Designing a nanobody against a bacterial DUF488 domain-containing protein

Target, a bacterial DUF488 domain-containing protein: MDKIPDHCIKFIITRFPPKWLDISKYPGTFIVKALSPSQTLLLEYKQNNDWDWYMEEFKKEMQGMSMMATLKQLEDALRVGKDICLICYEKDYTRCHRSILGQYFQNKGFQWREL

Starting nanobody, numbered sequentially along the chain: QVQLVESGGGSVQAGGSLRLSCAASGSISSFKMVAWFRQAPGKGREGVAVIGDGPRYADAVKGRFTISQDNAKNTLYLQMNSLKPEDTAMYYCAAISIDAEGPLGSLILIMAYWGQGTQVTVSS

Folding the sequences together gives this model.
């Protein structure tokens, strides 16, 4: 049973969220596309289904200016004690870039857990 | 370290105008979202206007207030026209480096940098 804590700031990291999702109904929920794979990378992965290649390419995209600024801002929020939940609506929920982001934050010394 | 300092507050009669300024110590163009909030006595702090992908406004101020930024002067502005007594509040500028899509009413939860505020008092 997946329950997201009520006080958690919720970031949807899916580049193309489901059409039925109306974030105006969920206080503290935001879409943050800067934490998503580029459209090009996502479409290529959907065609080739190559998870290892996808992980390596997304790690390269994480070094881009927009994503680095976003990641640093999240680090600052975590350091002042905010709780952040990353939410992924990818079709294959077991293969989502969320794990790569979790590894990044763990390598920076933050606690990370799957809910 | 980013510092935000508001100015331009004061007392004005209803129907008058004020322009608030927010000077940033770092480059204001590096932020993805910059915003004005206000807090009336005995009430919670609420979003007034934000610049993200474009300007957005609270319903109560649409058509009367204009948010803008001048990157060369490193300053965020709030032009307030047709002021009403209910606009009386402490006004705060805020900023964050995340481009986050969400309702204006939720933005207070994610703002990273805050000014100390400037008082606006509108007399009838």
């Amino acid at each position: 049973m997946d329950k997201i804590p009520d006080h958690c700031i919720k970031f949807i990291i899916t580049r193309f969220p489901p059409k039925w999702l109306d974030i105006s109904k969920y206080p503290g929920t935001f879409i943050v596309k800067a934490l998503s794979p580029s459209q090009t990378l996502l479409l290529e992965y959907k065609q080739n289904n190559d998870w290892d290649w996808y992980m390596e390419e997304f790690k390269k995209e994480m070094q881009g200016m927009s994503m680095m600024a976003t990641l640093k801002q999240l680090e600052d929020a975590l350091r002042v004690g905010k709780d952040i939940c990353l939410i992924c609506y990818e079709k294959d929920y077991t293969r989502c870039h969320r794990s790569i982001l979790g590894q990044y934050f763990q390598n920076k010394g933050f606690q990370w857990r799957e809910l | 370290q980013v510092q935000l300092v508001e100015s331009g507050g004061g007392s004005v009669q209803a129907g008058g105008s004020l322009r608030l300024s927010c000077a940033a110590s770092g480059s204001i163009s590096s932020f993805k979202m910059v915003a004005w909030f206000r807090q009336a006595p005995g009430k919670g702090r609420e979003g007034v206007a934000v610049i993200g992908d474009g300007p957005r406004y609270a319903d109560a101020v649409k058509g009367r207030f204009t948010i803008s930024q001048d990157n060369a002067k490193n300053t965020l502005y709030l032009q307030m026209n047709s002021l009403k007594p209910e606009d009386t509040a402490m006004y705060y500028c805020a900023a964050i480096s995340i481009d986050a899509e969400g309702p204006l009413g939720s933005l207070i939860l994610i703002m990273a940098y805050w000014g100390q505020g400037t008082q606006v008092t509108v007399s009838s």

All structures and binding effects here are model predictions, and experiments might show something different.

(1) Does I96S/I98N/D99N increase binding, decrease it, or leave it unchanged? Predicted binding decreases sharply. In the starting nanobody, our template, CDR3 residue I98 nestles among target F11, V32, T70, Q73 and L74, while I96 rests on Q73 and D99 grazes I31 and V32. The variant has no reliable pose. Putting polar asparagine into a largely hydrophobic site is a plausible cause, but three simultaneous swaps cannot prove it.

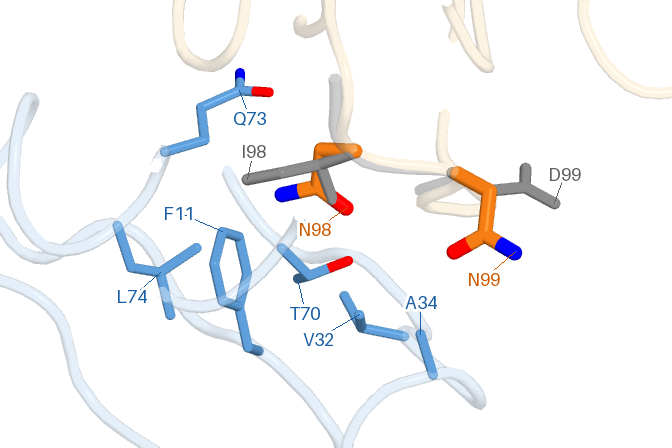
I98N and D99N near target F11, V32, T70, Q73 and L74, with old side chains gray, new ones orange and target residues blue. These views use one predicted model apiece and draw its polar contacts as dashes; the discussion ignores those that don't recur across predictions.

(2) Where does I96S alone belong: stronger binder, weaker binder, or no change? No change is predicted, so the template stays. Serine replaces packing against target Q73 with a hydrogen bond. Elsewhere, binder S97 reaches target A69, E101 forms a salt bridge with target K33, and I110 gains a backbone hydrogen bond to Q73, while L109 loses its own to target K82. The gains and losses appear to balance.

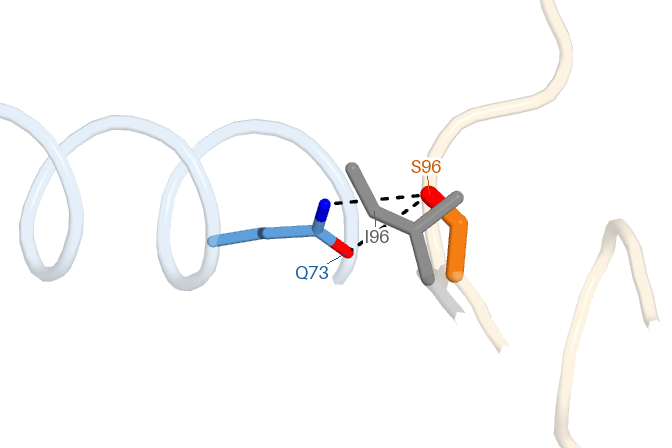
I96S beside target Q73.

(3) Can we say that S97L outperforms the template? No, it is predicted to bind less well. This CDR3 serine packs against target Q73, whereas the leucine variant meets Q73 through a backbone hydrogen bond. That exchange does not explain the decline, though a larger, greasy side chain may sit poorly beside the polar glutamine.

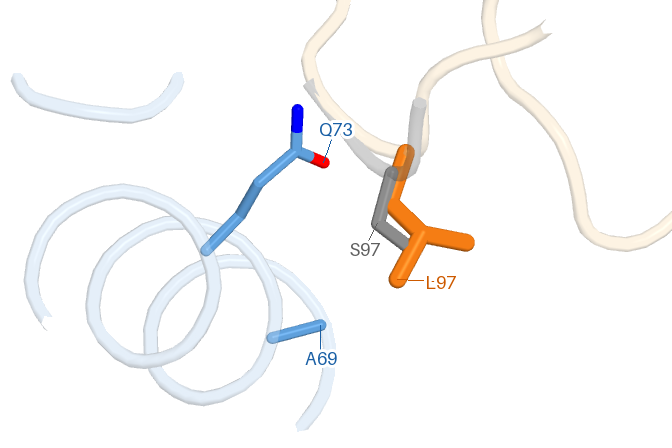
S97L with target A69 and Q73.

(4) Would we regret ordering I96L/S97T/L107Y? Not really, since predicted binding is about the same. L96 only brushes target Q73, where isoleucine packed, but T97 hydrogen-bonds to it. Y107 lies against target F30 just as leucine did, and binder P103 settles against target I23. The combination is tolerated, but the template stays.

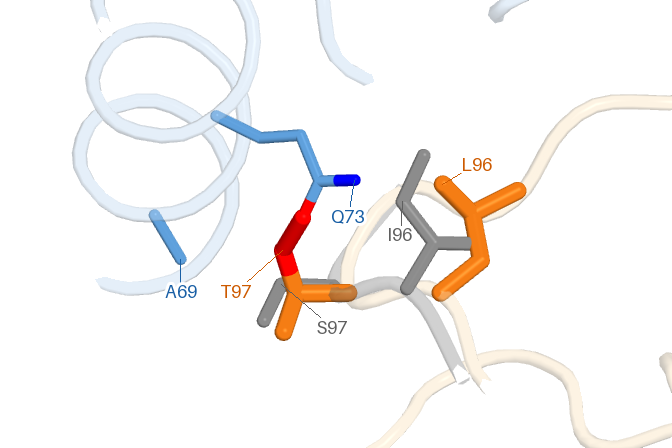
S97T and I96L near target A69 and Q73.

(5) What does G102S/S106N/I110R do to the thermodynamic favourability of binding? In the prediction it falls steeply. In the template, I110 covers target I9, F11 and F30, S106 leans on F30, and G102 skims I23, T29 and F30. No dependable pose emerges for the variant. Arginine would bring a charge onto a hydrophobic patch, and serine might crowd the loop at 102, but their effects cannot be separated here.

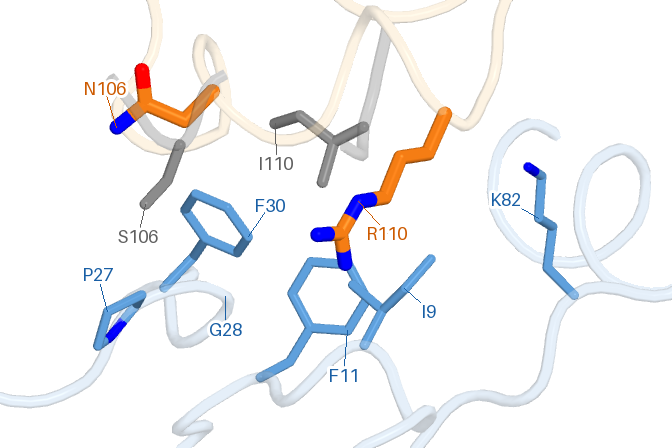
I110R and S106N near target I9, F11, G28, F30 and K82.

(6) Is binding increased, decreased or unchanged by A100E/E101H/M111Q? It is greatly decreased in the model. The template's A100 sits against target F30, E101 packs on target I31 and pairs with it backbone to backbone, and M111 has only a glancing contact with target K82. The variant cannot be placed with confidence. A charged glutamate beside the F30 ring could disturb this short backbone pairing, although either other swap may contribute.

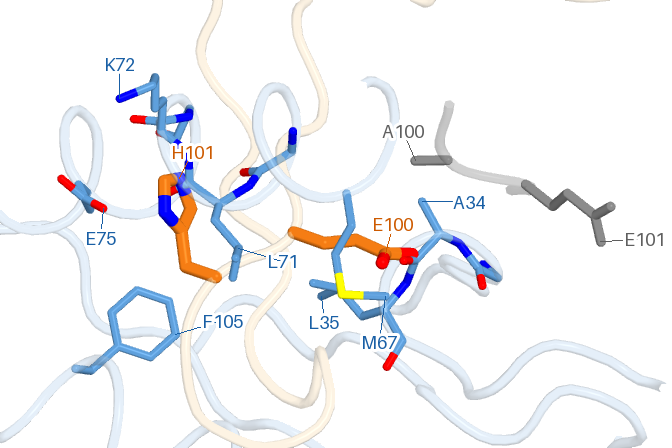
E101H and A100E, laid onto the template's pose, with target residues including K33, A34, L35, M67 and T70.

(7) Does I98Q make a stronger binder, a weaker one, or no difference? A much weaker binder is predicted. Isoleucine fills the site formed by target F11, V32, T70, Q73 and L74, and with glutamine there is no trustworthy pose. This single swap isolates position 98, which seems to be a hydrophobic anchor. An amide pays to shed its water and would find few partners here, which may also account for design 1.

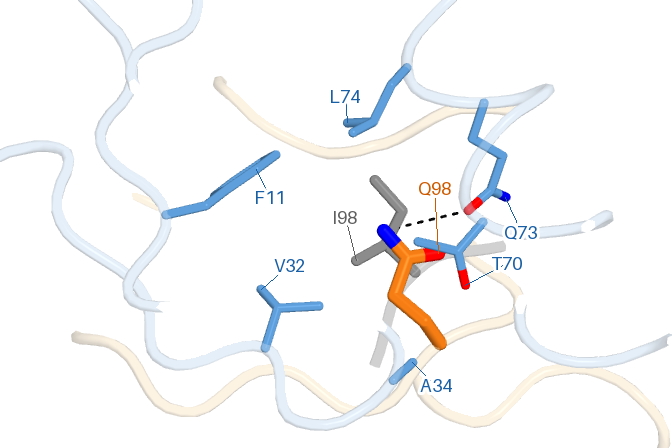
I98Q among target F11, V32, A34, T70, Q73 and L74.

(8) Is it fair to say that S97W beats the template? No, its predicted binding is poorer. Tryptophan packs against target Q73 as serine did, but neighbouring binder I98 loses touch with target L74. The big ring may nudge the anchor out of its seat. Together with S97L, this suggests that bulky hydrophobic residues do not suit position 97.

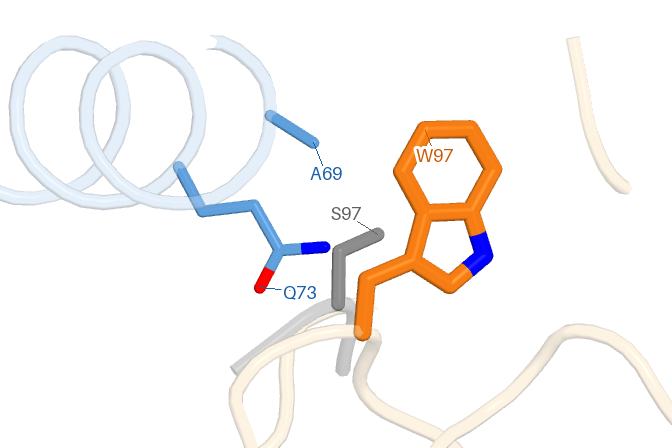
S97W with target A69 and Q73.

(9) Would ordering P103R be a cause for regret? No, it improves predicted binding and becomes the template. This CDR3 proline makes only faint contact with target I23, S24 and T29. Arginine hydrogen-bonds to the backbone of target S24 and packs against S24 and P27, while binder L109 gains contact with target I9. The long side chain probably helps by reaching a surface that proline could not, with a hydrogen-bond donor at its tip.

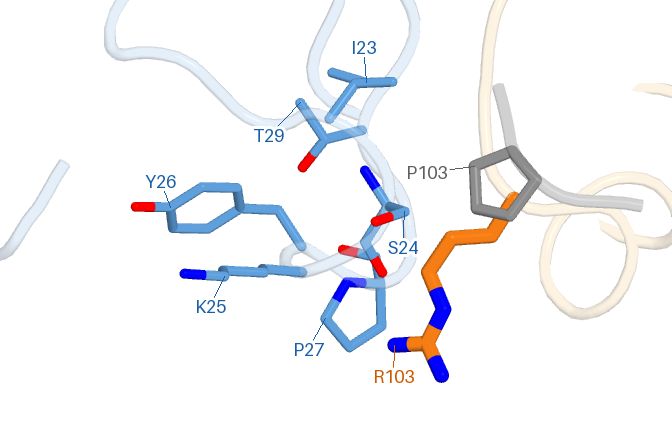
P103R beside target I23, S24, K25, Y26, P27 and T29.

(10) How does Y113P affect the favourability of binding? The computed favourability drops a long way. Y113, at the end of CDR3, hardly meets target Q73, yet the proline variant has no credible pose. So small a contact cannot explain so large a loss. Proline restricts the backbone and lacks an amide hydrogen, so it may distort the base of the loop.

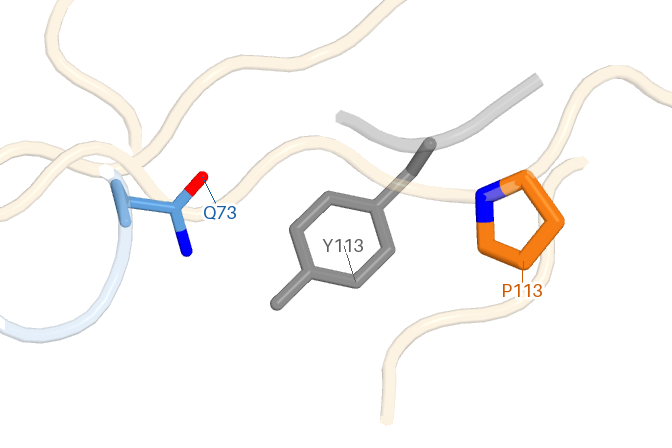
Y113P, laid onto the template's pose, near target Q73.

(11) Does L109Q raise binding, lower it, or leave it alone? Predicted binding is essentially unchanged, and we keep leucine. Glutamine gives up the packing against target I9 but preserves the backbone hydrogen bond to target K82. Compare the same amide at 98: position 109 appears to lie at the rim of the interface, where a hydrophobic contact is dispensable.

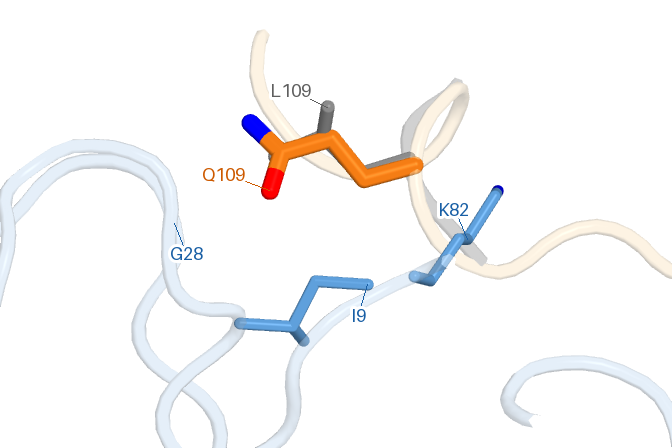
L109Q near target I9, G28 and K82.

(12) Which bin takes Y113S: stronger, weaker, or no change? Weaker, according to the prediction, though the loss is milder than with proline. Tyrosine's slight contact with target Q73 disappears, and serine makes no lasting contact of its own. Since both replacements cost something, the ring may help support CDR3 within the nanobody, a role that target contacts would not reveal.

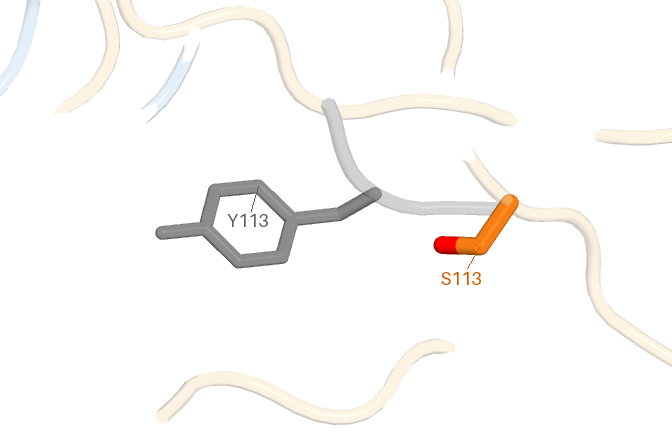
Y113S, with the template laid onto the new pose and no target residue close enough to be drawn.

(13) Does S97N/D99T/S106Y outperform the template? No, it is predicted to fall far short. In the template, S106 hydrogen-bonds to the backbone of target G28 and packs against F30, S97 rests on Q73, and D99 lightly touches I31 and V32. The variant yields no convincing pose. Tyrosine may be too large for the serine's niche, but the loss of D99 could matter as well.

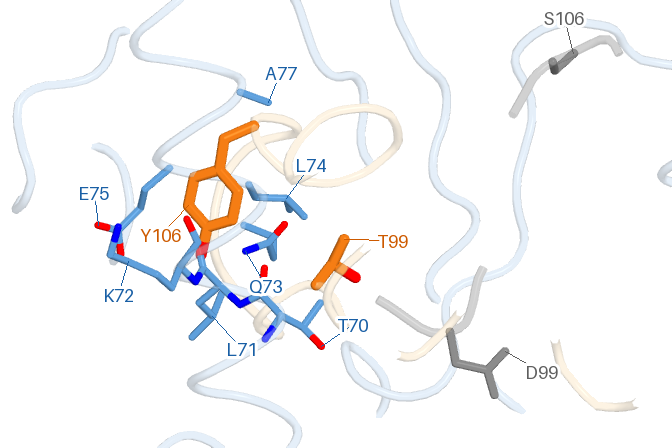
S106Y and D99T, laid onto the template's pose, with target residues including T70, Q73, L74 and A77.

(14) Would we regret ordering I96S now that R103 is in place? No, predicted binding improves, and this becomes the template. I96 only grazes target Q73 in this background, whereas serine hydrogen-bonds to it. Binder S97 and I110 also gain backbone hydrogen bonds to Q73, and S97 shifts its packing from Q73 to target A69. In exchange, E101 stops packing on target I31 and L109 loses its bond to target K82. Why was this swap neutral in design 2? Perhaps because isoleucine then had real packing to give up.

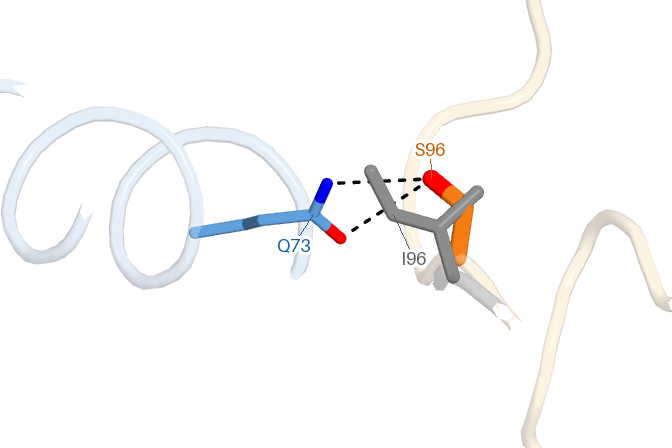
I96S next to target Q73.

(15) Does S97N make binding more or less favourable? In the model it is about unaffected, so the template stands. Asparagine reproduces serine's contacts, packing against target A69 and keeping the backbone hydrogen bond to Q73. A modest polar residue seems to fit here, which makes S97N an unlikely sole cause of the loss in design 13.

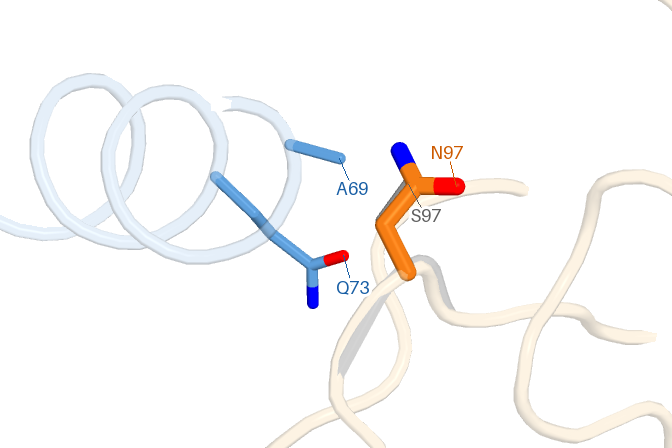
S97N with target A69 and Q73.

(16) Is binding increased, decreased or unchanged with I98M? The prediction is roughly unchanged, and isoleucine stays. Methionine keeps the contacts with target V32, T70, Q73 and L74, and adds F11 and a backbone hydrogen bond to Q73. Binder E101 also packs against target I23 and I31. More contacts need not mean a better design, but set against glutamine, methionine suggests that hydrophobic character matters more here than exact shape.

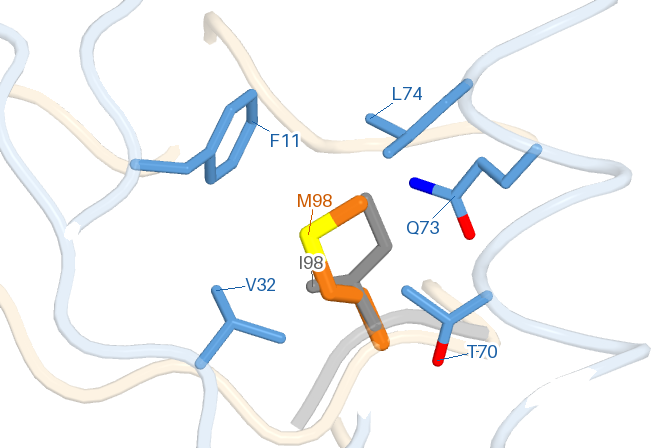
I98M among target F11, V32, T70, Q73 and L74.

(17) Is K32P/S97N/G105D a stronger binder, a weaker one, or neither? It is predicted to be stronger, and all three swaps enter the template. Binder K32, in CDR1, just brushes target S66, and proline makes no steady contact. Position 105 in CDR3 stays clear of the target before and after. N97 retains serine's contacts with A69 and Q73, while I98 loses target T70. These contacts do not explain the gain. As S97N alone was neutral, the other swaps may act through loop shape or charge, but neither is tested alone.

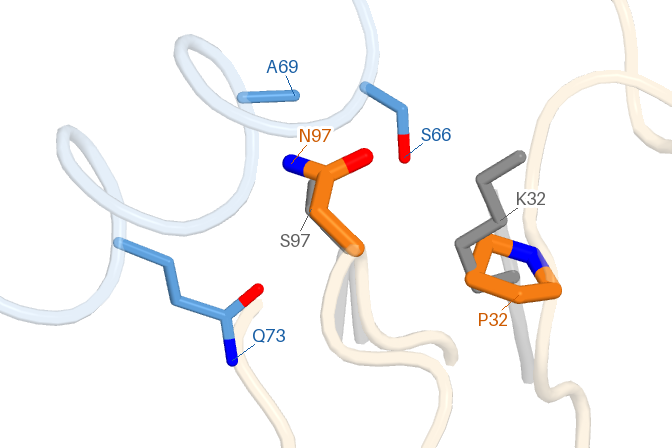
S97N and K32P with target S66, A69 and Q73.

(18) Can we say that P55T/S96T/R103P outperforms the template? No, it underperforms in the prediction. Position 55 in CDR2 makes no steady target contact either way, and T96 keeps the hydrogen bond to Q73. Proline at 103, however, loses arginine's bond to the target S24 backbone and its packing on S24, Y26 and P27, leaving only faint contacts. Binder E101 gains a salt bridge with target K33 and L109 reaches F30, apparently without compensating. Given design 9, losing arginine is the likeliest cause.

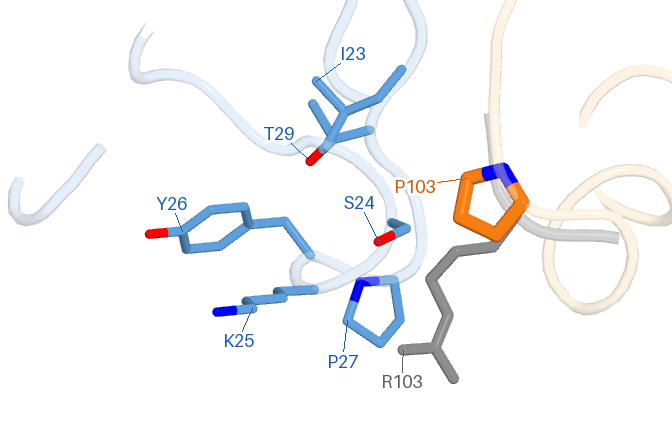
R103P beside target I23, S24, K25, Y26, P27 and T29.

(19) Is G102I a swap we would regret ordering? Probably, as predicted binding gets much worse. Glycine skims target I23, T29 and F30, whereas isoleucine packs against F30. Binder N97, E101 and L109 pick up contacts with target T70, K33 and F30, respectively, but R103 loses Y26, L107 loses F30 and L109 loses I9. A branched side chain seems to force the loop to rearrange where glycine allowed a close fit.

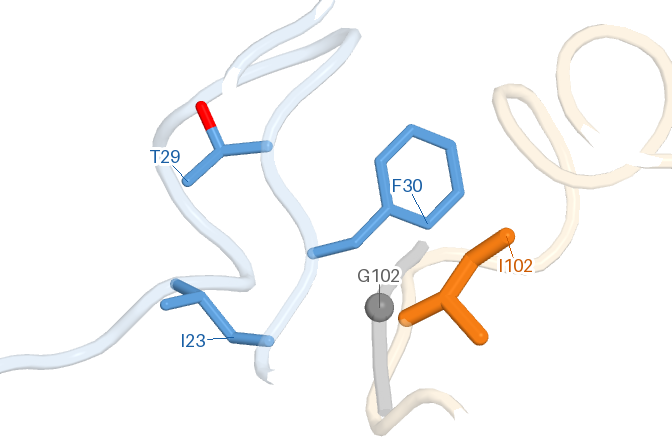
G102I near target I23, T29 and F30.

The best design overall is design 17, which carries K32P/I96S/S97N/P103R/G105D. It has a confidently modelled interface and is predicted to bind far better than the start.

Its sequence is: QVQLVESGGGSVQAGGSLRLSCAASGSISSFPMVAWFRQAPGKGREGVAVIGDGPRYADAVKGRFTISQDNAKNTLYLQMNSLKPEDTAMYYCAASNIDAEGRLDSLILIMAYWGQGTQVTVSS

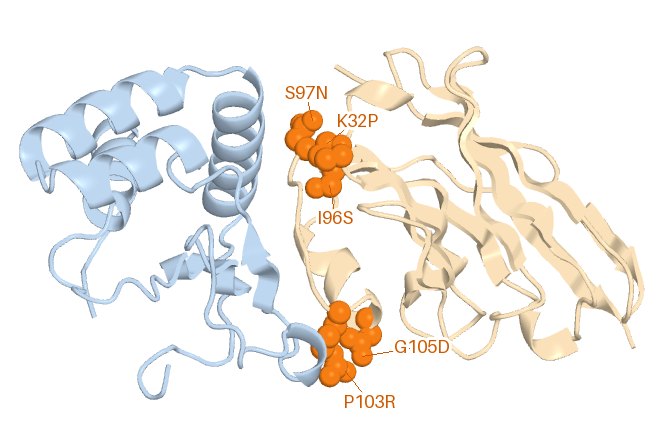
The final complex, with the target pale blue, the binder pale orange and side chains that differ from the start as orange spheres.

What, then, does this target want from a binder? The predictions favor a CDR3 with a hydrophobic centre and polar edges. Position 98 needs a nonpolar side chain, isoleucine or methionine, against target F11, V32 and Q73. Binder A100, S106, L107 and I110 gather around target F30, with I110 also reaching F11, while E101 pairs with the backbone of target I31 and S106 bonds to that of G28. These residues were changed only in combinations, so their individual needs are less certain.

At one edge, the predictions favor arginine at 103, reaching target S24, Y26 and P27. At the other, they favor serine at 96 to hydrogen-bond with target Q73, at least once R103 is present, and serine or asparagine at 97. Position 109 tolerates glutamine. P32 and D105 accompany a predicted gain without steadily touching the target.

They argue against a polar amide at 98, bulky hydrophobic residues at 97, and replacing G102 or Y113, which seem to shape the loop despite their slight contact with the target.